# Predicted effects of mutations in a nanobody against a DUF4468 domain-containing protein

## The target and its site

The target was a DUF4468 domain-containing protein from *Roseivirga*, a bacterial protein carrying a domain of unknown function; the sequence shown may be only one domain of it. The binder was a nanobody of 123 residues. All structures and binding effects reported here were computed, and none were measured. Numbering runs sequentially along each chain.

Target sequence: MIMNRNILYVCCILLLSFSGVSKAQSSSYPQIQKLLNQTKGQRLIKDMFENESLVSQSITVNSFTIVKKDKDLGQLETRYYDVPWEDKFRVGCADVKHNKKLIECDFYFEKDFKYTLKWLNDNDEATEHKTSIISVYLIKKDKNRDEFFDQIRPFRSN

Starting binder sequence: QVQLVESGGGLVQAGGSLRLSCAASGSISSILSMGWYRQAPGKERELVAAIFSNGFIRYADSVKGRFTISRDNAKNTVYLQMNSLKPEDTAVYYCNFILRPDNSKSADFDRYWGKGTPVTVSS

The predicted pose of the binder on its target:
Amino acid sequence: MIMNRNILYVCCILLLSFSGVSKAQSSSYPQIQKLLNQTKGQRLIKDMFENESLVSQSITVNSFTIVKKDKDLGQLETRYYDVPWEDKFRVGCADVKHNKKLIECDFYFEKDFKYTLKWLNDNDEATEHKTSIISVYLIKKDKNRDEFFDQIRPFRSN
Amino acid sequence: QVQLVESGGGLVQAGGSLRLSCAASGSISSILSMGWYRQAPGKERELVAAIFSNGFIRYADSVKGRFTISRDNAKNTVYLQMNSLKPEDTAVYYCNFILRPDNSKSADFDRYWGKGTPVTVSS
């Protein structure tokens, strides 16, 4: 049985989240992924001693993975597990200081969840940590920002 | 807050040796990597050596076989043993730590740099 039964179950349990959470969660991830894919190769830090860029960002119903590349040290993967996208969260966005083409959107959740850090190029072992915040990058266009918020805003309090 | 304190630079004749040290102090979270970079006048900064959390080591090709990176995790210290030094090794050497922040709002990492220690290799 695939994801549809789980989505329907969530909608039946949470009356206030029925139309917002279920609809946004079930329909938004492929569109959000397309917005995330636009950021491939974008530079995050550009100064004398540091050169960092985005390799990829990927999202699922309960996860998020971001890979960044350091010019000298290789690729660092951050993988978030059991991300409570269906729960209440806040989102704030700001310009990326060193790249005018990007905005950084921070998701603030009410509970902690696990993430791992791993250097991909050197057989490094992943280390486990906890956070309640995920930072996501988007190409800075008014349409992209509005679409992202519409698709990822399933359940918000005022 | 983290401070990096470098030592061991100086003037040495070609064929000689130096040992650089860099100790981190302050609120040290988990260390992802420690390393050494160098910058000669008029050139871009380049990686010399890095040691990752799992003990994997990376060297620049120009220093393989002559330089050895090592660490003392109990002291949050990284070392660079530089043997068979050449005039082209003349540069300012910077240590670098990459740490995972404890109370970060995101799972990003923090980069810390030393002030640099000059190394001059005379002919």

The site lay mostly on β-strands, with loops at its margins. Its centre was greasy and aromatic, with the target's Leu73, Leu76, Leu117, Trp119 and Ile133. Acidic residues surrounded this centre: Glu50, Asp70 and Asp72 on one side, and Asp122, Asp124 and Glu125 on another. The target's Lys68 was a basic exception.

In the starting model, the binder's CDR1 placed Leu32 on the target's Leu117. In CDR2, Phe52 covered Leu73 and Trp119, Asn54 hydrogen-bonded to Asp124, and Arg58 reached the backbone of Asp72 and Leu73. In CDR3, Arg100 lay on Leu117 and His129, Phe109 on Leu76, and Arg111 paired with Asp70. Framework residues Tyr37, Arg45, Leu47, Tyr94 and Trp113 covered the area around the target's Phe49 and Asp72.

## CDR2 and CDR3 around Asp72 and Lys68

Round 1 combined S33E + R58Y + D108S. Ser33 in CDR1 made only slight contact with the target's Leu73, Arg58 hydrogen-bonded to the backbone of Asp72 and Leu73, and Asp108 formed a salt bridge with Lys68 while sitting near the like-charged Glu104. Edited this way, the binder was predicted to bind the target far less strongly, and the starting design was retained. The model gave no reliable placement, so new contacts could not be read. An acidic Glu33 beside greasy Leu73, in an acid-rich site, may have contributed, but the three mutations were not separated.

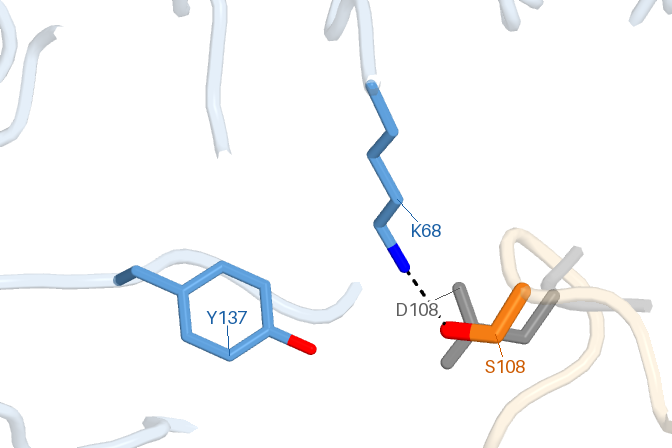
Close-up of D108S near the target's Lys68 and Tyr137, with the old side chain in gray, the new one in orange and the target's residues in blue. Throughout, dashed lines are the polar contacts of just the one model drawn; the text follows the consensus of the predictions, so the two can differ.

Round 2 combined R58K + R100K + R111K. Arg58 held the backbone of the target's Asp72 and Leu73, Arg100 lay on Leu117 and His129, and Arg111 lay on Glu50 and paired with Asp70. In this model, the three mutations appeared to leave the binder about as good at binding the target as before, and they were not carried forward. Lys58 kept the bond to the Asp72 backbone, Lys100 added a hydrogen bond to Tyr115, and Lys111 kept its salt bridge, although Asp108 lost its own with Lys68. Retaining positive charge at all three positions probably preserved most of the interface.

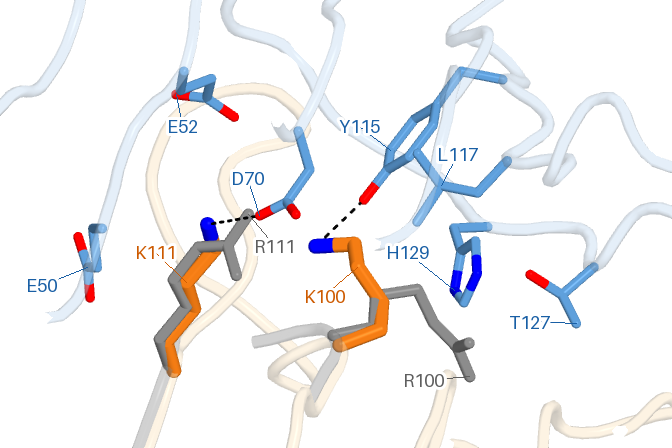
Close-up of R100K and R111K with the target's Glu50, Glu52, Asp70, Tyr115, Leu117, Thr127 and His129.

Round 3 combined A50S + R58Y + S104H. Ala50 in CDR2 grazed the target's Leu73, Arg58 made its backbone hydrogen bonds, and Ser104 in CDR3 had a marginal contact with Thr131. If tested, this variant would be expected to come out behind the best design so far, which was left unchanged. Again the predicted placement was too uncertain to assign contacts. At position 58, a rigid ring may fit less well than a long, flexible chain, though the other two mutations could also have mattered.

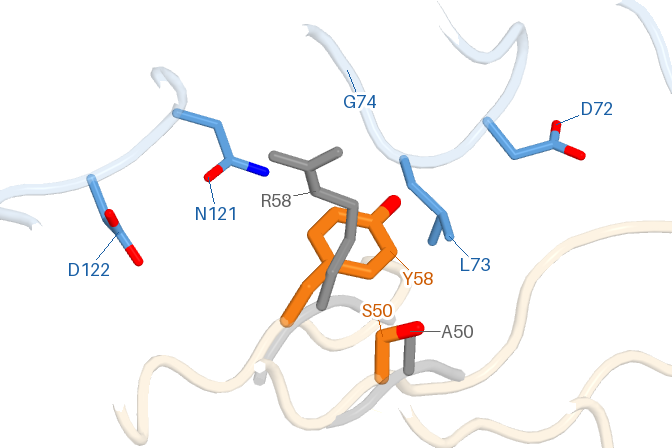
Close-up of A50S and R58Y with the target's Asp72, Leu73, Gly74, Asn121 and Asp122.

## The CDR3 tip and the floor of the site

Round 4 tested K105P alone. Lys105, in CDR3, lay against the target's Ile133. With proline there, the binder appeared in the model to bind about as tightly, and the mutation was not kept. Pro105 rested on Asp106 and its backbone hydrogen-bonded to Ser135. Asp108 gained a hydrogen bond to Tyr137, while Arg45 lost its salt bridge with Asp72 and Arg100 its contact with His129. These gains and losses may have roughly cancelled.

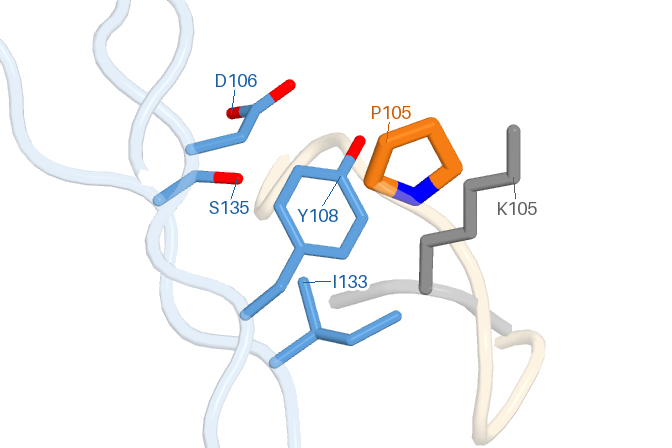
Close-up of K105P with the target's Asp106, Tyr108, Ile133 and Ser135.

Round 5 combined N54Q + I98N + R111Q. Asn54 hydrogen-bonded to the target's Asp124, Ile98 brushed Leu73, and Arg111 lay on Glu50 and paired with Asp70. Under this variant, interaction with the target was predicted to be disfavoured, and none of the mutations was adopted. The model did not settle on a trustworthy arrangement. Placing a polar amide at position 98, near greasy Leu73, is one plausible cost, but it cannot be isolated here.

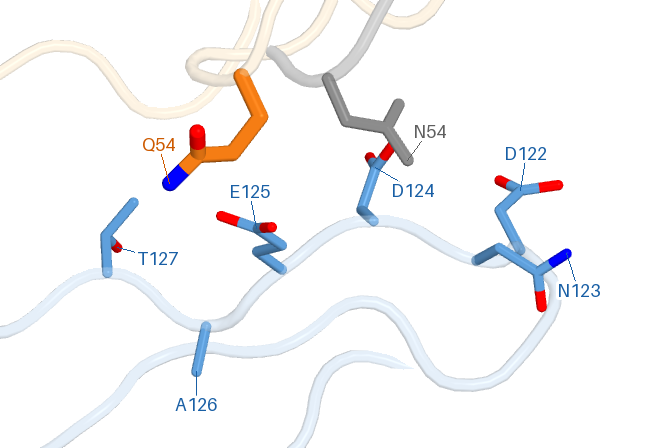
Close-up of N54Q with the target's Asp122, Asn123, Asp124, Glu125, Ala126 and Thr127.

## CDR1 and CDR2 from Leu73 to the Asp124 loop

Round 6 combined S33M + N54S + R58K. Ser33 made little contact with the target's Leu73, Asn54 hydrogen-bonded to Asp124 and lay against it, and Arg58 bonded to the backbone of Asp72 and Leu73. With these mutations, the binder was predicted to bind the target more strongly, and all three were carried forward. Met33 now covered Leu73, Ser54 kept the hydrogen bond to Asp124, and Lys58 kept the one to the Asp72 backbone. Elsewhere, Arg45 lost its polar contacts with Phe49 and Asp72, and Asp108 its salt bridge with Lys68. Greasy contact between Met33 and Leu73 is the likeliest gain, though the set was not taken apart.

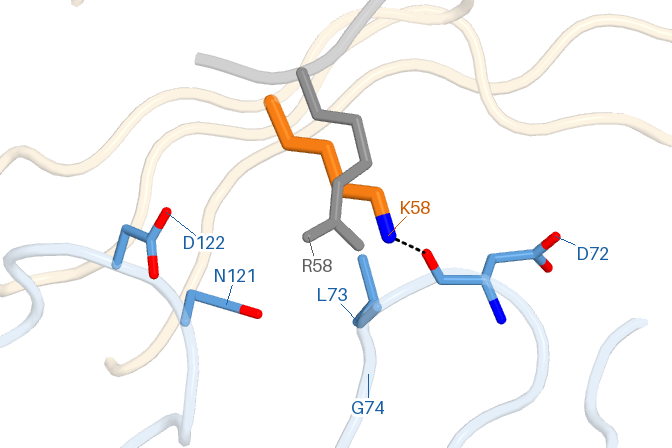
Close-up of R58K with the target's Asp72, Leu73, Gly74, Asn121 and Asp122.

Round 7 combined S53Q + K58H + K105I. Ser53 in CDR2 only grazed the target's Thr127, Lys58 bonded to the Asp72 backbone, and Lys105 lay on Ile133. In this model, the combination appeared to leave the binder worse at binding the target, and the best design so far stood. Gln53 gained a hydrogen bond to Thr127, but His58 and Ile105 kept no steady contact and the whole pose shifted. The shorter, ring-bearing His58 may have been unable to replace lysine's reach, although the shift blurs any single cause.

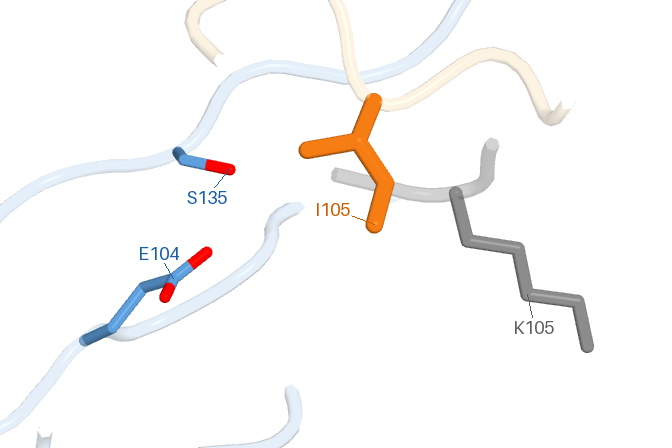
Close-up of K105I with the target's Glu104 and Ser135, the old binder laid onto the new pose.

Round 8 tested S54K alone. Ser54 hydrogen-bonded to the target's Asp124. If tested, the lysine variant should come out roughly level with the best design so far, and serine was kept. Lys54 gave up that bond and lay against Glu125 and Thr127 instead. Its positive charge is compatible with this acidic loop, which may have offset the lost bond.

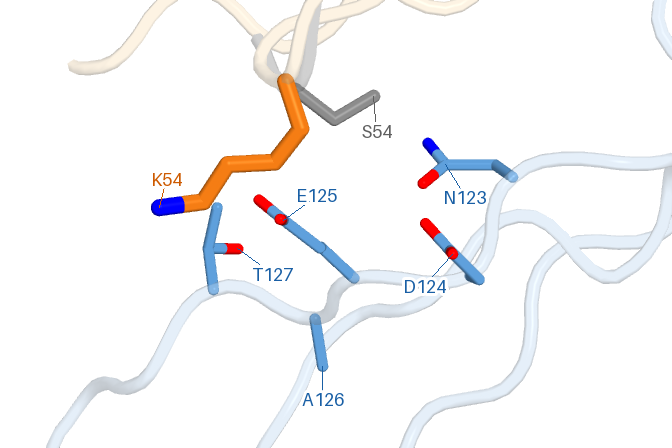
Close-up of S54K with the target's Asn123, Asp124, Glu125, Ala126 and Thr127.

## The aromatic centre and the CDR3 rim

Round 9 combined F52I + S106V + R111F. Phe52 covered the target's Leu73 and Trp119, Ser106 in CDR3 skimmed Ile133 and Ser135, and Arg111 paired with Glu50 and Asp70. With these mutations, the binder appeared in the model to bind the target far less tightly, and all three were dropped. No dependable pose emerged from which to read contacts. Losing the aromatic ring beside Trp119 may have hurt, as may losing the charge at 111; the round does not distinguish them.

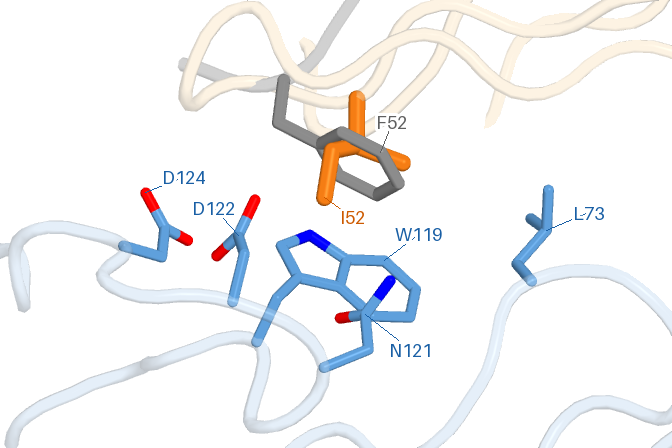
Close-up of F52I with the target's Leu73, Trp119, Asn121, Asp122 and Asp124.

Round 10 returned to K105P, now on the improved background. Lys105 again lay on the target's Ile133. Interaction with the target was predicted to be essentially unaffected, and lysine stayed. Pro105 kept the contact with Ile133 and its backbone hydrogen-bonded to Ser135. The lysine side chain's charge therefore seems dispensable here.

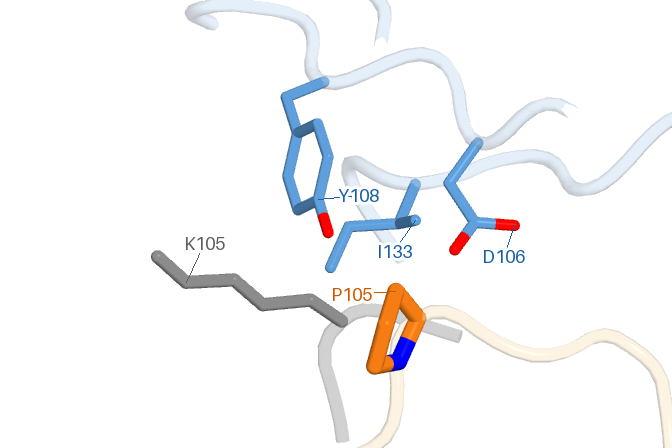
Close-up of K105P with the target's Asp106, Tyr108 and Ile133, the old binder laid onto the new pose.

## The acidic loop, the Leu76–Leu117 patch and Glu50

Round 11 combined F56R + R100K + F109P. Phe56 in CDR2 lay on the target's Asn121 and Asp122, Arg100 hydrogen-bonded to Tyr115, and Phe109 rested on Leu76 and Leu117. Edited this way, the binder was predicted to bind the target more strongly, and the three mutations joined the best design so far. Arg56 formed salt bridges with Asp122 and Asp124, Lys100 lay across Tyr115, Leu117 and His129, and Pro109 stayed on Leu76. Asp108 also regained its salt bridge with Lys68. Positive charge at 56 suits the acidic loop, but the gain cannot be assigned to any one mutation.

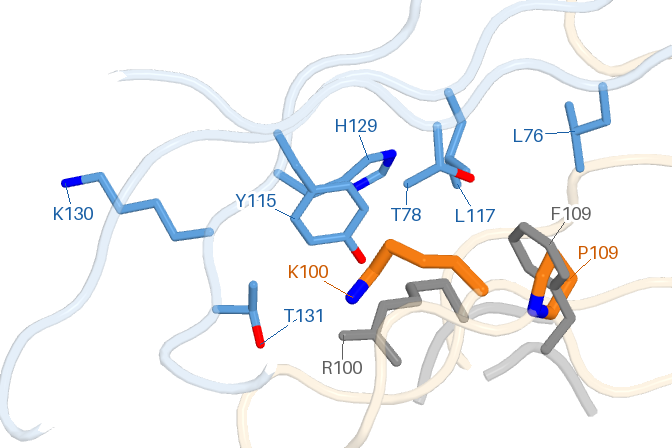
Close-up of R100K and F109P with the target's Leu76, Thr78, Tyr115, Leu117, His129, Lys130 and Thr131.

Round 12 combined L32I + S54Y + N103R. Leu32 lay on the target's Leu117, Ser54 hydrogen-bonded to Asp124, and Asn103 in CDR3 had no lasting contact. In this model, the variant appeared to be worse at binding the target, and it was set aside. Ile32 touched Leu76 and Leu117, Tyr54 reached Glu125, Ala126 and Thr127 with a hydrogen bond to the Ala126 backbone, and Arg103 paired with Asp112. The contacts grew in number, so they do not explain the decline.

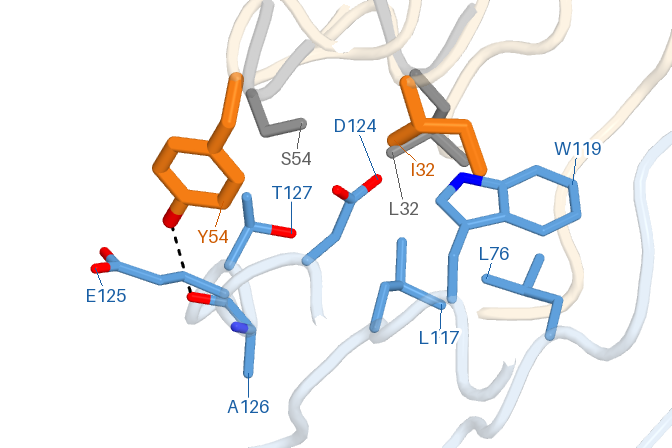
Close-up of L32I and S54Y with the target's Leu76, Leu117, Trp119, Asp124, Glu125, Ala126 and Thr127.

Round 13 tested R111T alone. Arg111 lay on the target's Glu50 and paired with Asp70. If tested, the threonine variant should come out about level with the best design so far, and arginine was retained. Thr111 lost the salt bridge but hydrogen-bonded to Glu50. That remaining polar contact may have softened the loss.

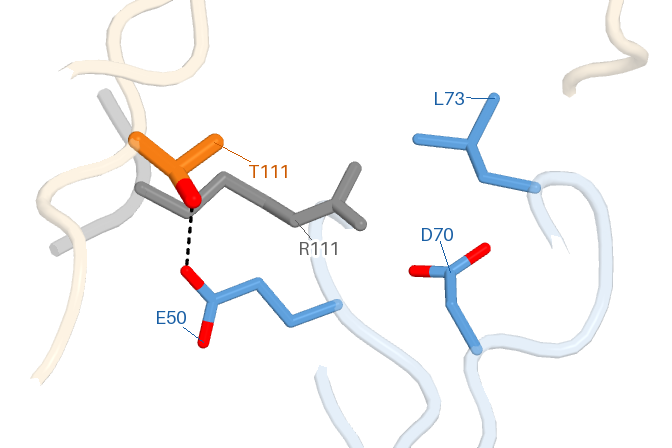
Close-up of R111T with the target's Glu50, Asp70 and Leu73.

Round 14 combined S30L + R56T + S104G. Ser30 in CDR1 had a faint contact with the target's His129, Arg56 formed salt bridges with Asp122 and Asp124, and Ser104 had no lasting contact. With these mutations, the binder appeared in the model to bind about as tightly, and they were not adopted. Leu30 settled on Thr127, Thr56 kept only its contact with Asp122, and Gly104 skimmed Lys130, Thr131 and Ile133. New contact from Leu30 may have compensated for the lost charge pairs.

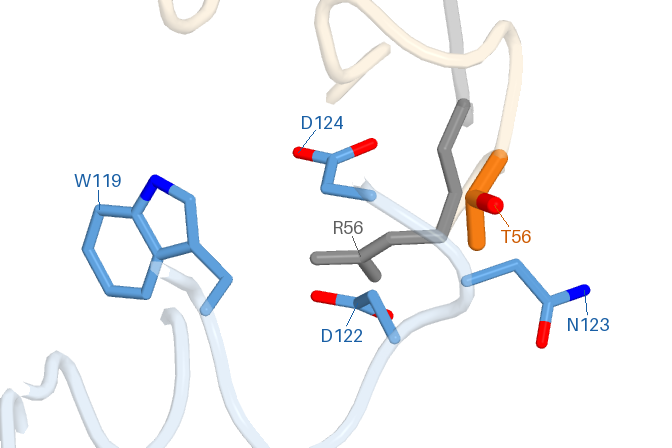
Close-up of R56T with the target's Trp119, Asp122, Asn123 and Asp124.

## Position 52 against Leu73 and Trp119

Round 15 tested F52Y alone. Phe52 covered the target's Leu73 and Trp119. Under this variant, interaction with the target was predicted to be favoured, and tyrosine was carried forward. Tyr52 kept both contacts and its side chain added a hydrogen bond to the Leu73 backbone; Asp108 also no longer sat close to the like-charged Glu104. The added hydroxyl, on a ring that still covered the greasy surface, probably accounts for the gain.

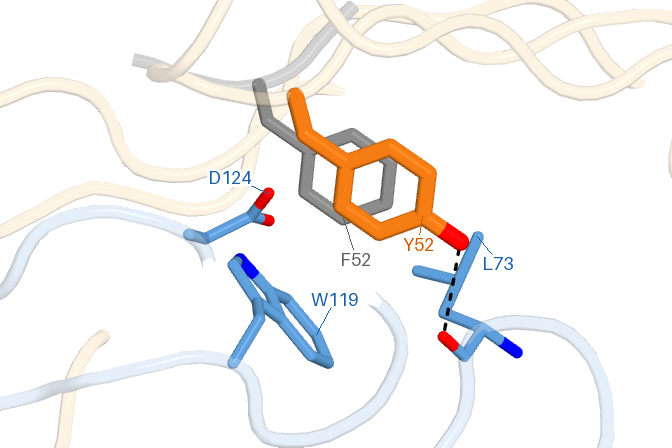
Close-up of F52Y with the target's Leu73, Trp119 and Asp124.

## CDR1 beside Thr127

Round 16 tested S30P alone. Ser30 now lay on the target's Thr127. With proline, the binder was predicted to bind the target less strongly, and serine was kept. Pro30 held no steady contact, and Lys100 lost its hydrogen bond to Tyr115. Loss of these two contacts is the simplest explanation.

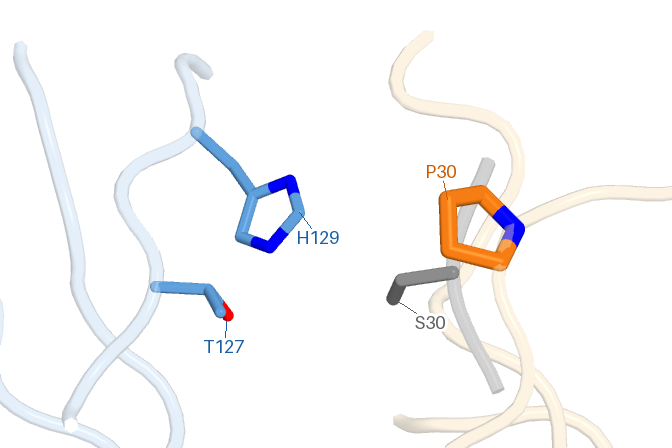
Close-up of S30P with the target's Thr127 and His129.

Round 17 tested S30E alone, at the same contact with the target's Thr127. In this model, glutamate appeared to leave the binder worse at binding the target, and Ser30 remained. Glu30 stayed on Thr127 and even hydrogen-bonded to it, and Lys105 regained Ile133. However, Lys100 lost its bond to Tyr115, Pro109 left Leu117, and Asp108 again sat near Glu104. The local contacts do not explain the result; another negative charge in an acid-rich site may be unfavourable.

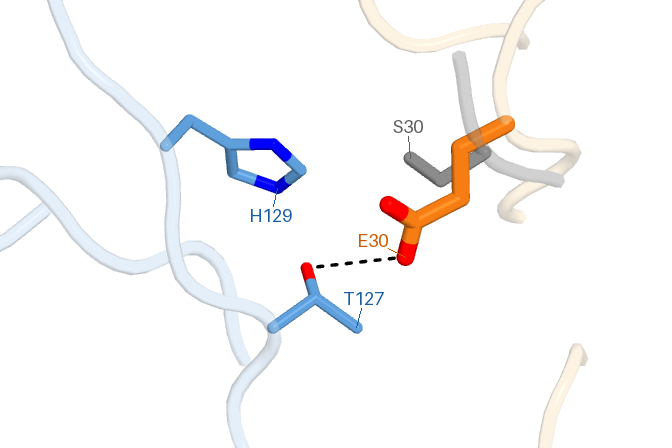
Close-up of S30E with the target's Thr127 and His129.

## The CDR2 flank from Asp72 to Asp124

Round 18 combined S29K + R56D + K58M. Ser29 in CDR1 just reached the target's His129, Arg56 formed salt bridges with Asp122 and Asp124, and Lys58 bonded to the Asp72 backbone. If tested, this variant should come out about level with the best design so far, which was left as it was. Lys29 lay on His129, Asp56 sat close to the like-charged Asp122, and Met58 made only weak contacts with Asp72, Leu73 and Asn121. Leu32 also reached Leu76. The contacts do not clearly explain why so little changed, given the lost charge pairs.

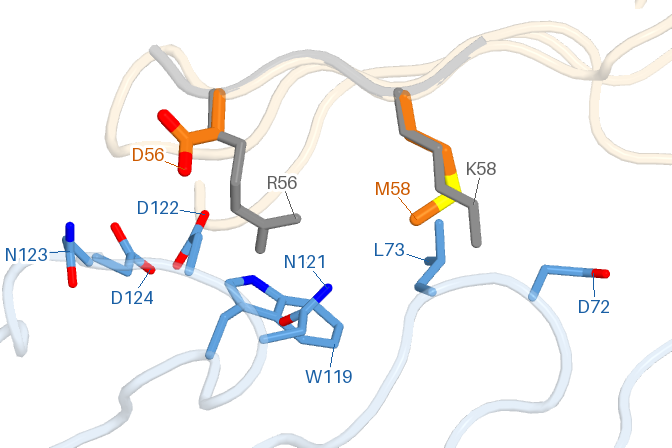
Close-up of R56D and K58M with the target's Asp72, Leu73, Trp119, Asn121, Asp122, Asn123 and Asp124.

## The final interface

The overall best design was the one reached in round 15, carrying S33M + F52Y + N54S + F56R + R58K + R100K + F109P. It was predicted to bind far better than the starting design, with a confidently modelled interface.

Final binder sequence: QVQLVESGGGLVQAGGSLRLSCAASGSISSILMMGWYRQAPGKERELVAAIYSSGRIKYADSVKGRFTISRDNAKNTVYLQMNSLKPEDTAVYYCNFILKPDNSKSADPDRYWGKGTPVTVSS

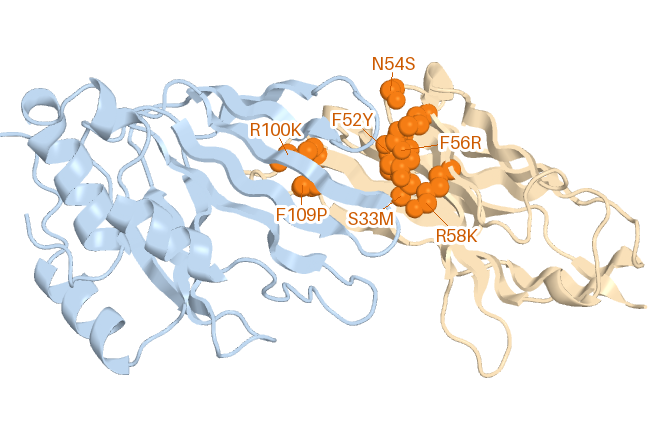
The whole final complex, with the target in pale blue, the binder in pale orange and the side chains that differ from the start as orange spheres.

## What this target wants from a binder

The predictions favor an aromatic residue at position 52, over the target's Leu73 and Trp119. Tyrosine has the clearest support, because it improved the prediction as a single change; isoleucine appeared only in a much poorer combination. Nearby, position 33 seems to want a greasy side chain such as methionine on Leu73, and acid there is best avoided, though both were tested only in company. A greasy residue at 98 is also the safer choice.

Around the acidic edges, a long, flexible chain suits position 58, where lysine reaches the Asp72 backbone. Tyrosine and histidine appeared there only in poorer sets, while methionine was tolerated in one. Arginine at 56 matches Asp122 and Asp124, yet sets containing threonine or aspartate came out about level, so its charge looks helpful rather than essential. At 111, basic residues pair well with Asp70, and threonine alone was also tolerated; phenylalanine and glutamine occurred only in poorer combinations.

Position 54 favors a small polar residue bonded to Asp124. Lysine was an acceptable substitute, whereas glutamine and tyrosine came with declines that cannot be pinned on them. Position 30 should stay serine rather than become proline or glutamate, both predicted to be harmful alone; leucine was tolerated in a combination. Lysine at 100 and proline at 109 fit the Tyr115, Leu76 and Leu117 region, without separate proof of benefit. Position 105 accepts lysine or proline equally well. In general, the predictions favor greasy or aromatic cover at the centre and basic or small polar groups at the acidic rim, and they warn against adding contacts for their own sake.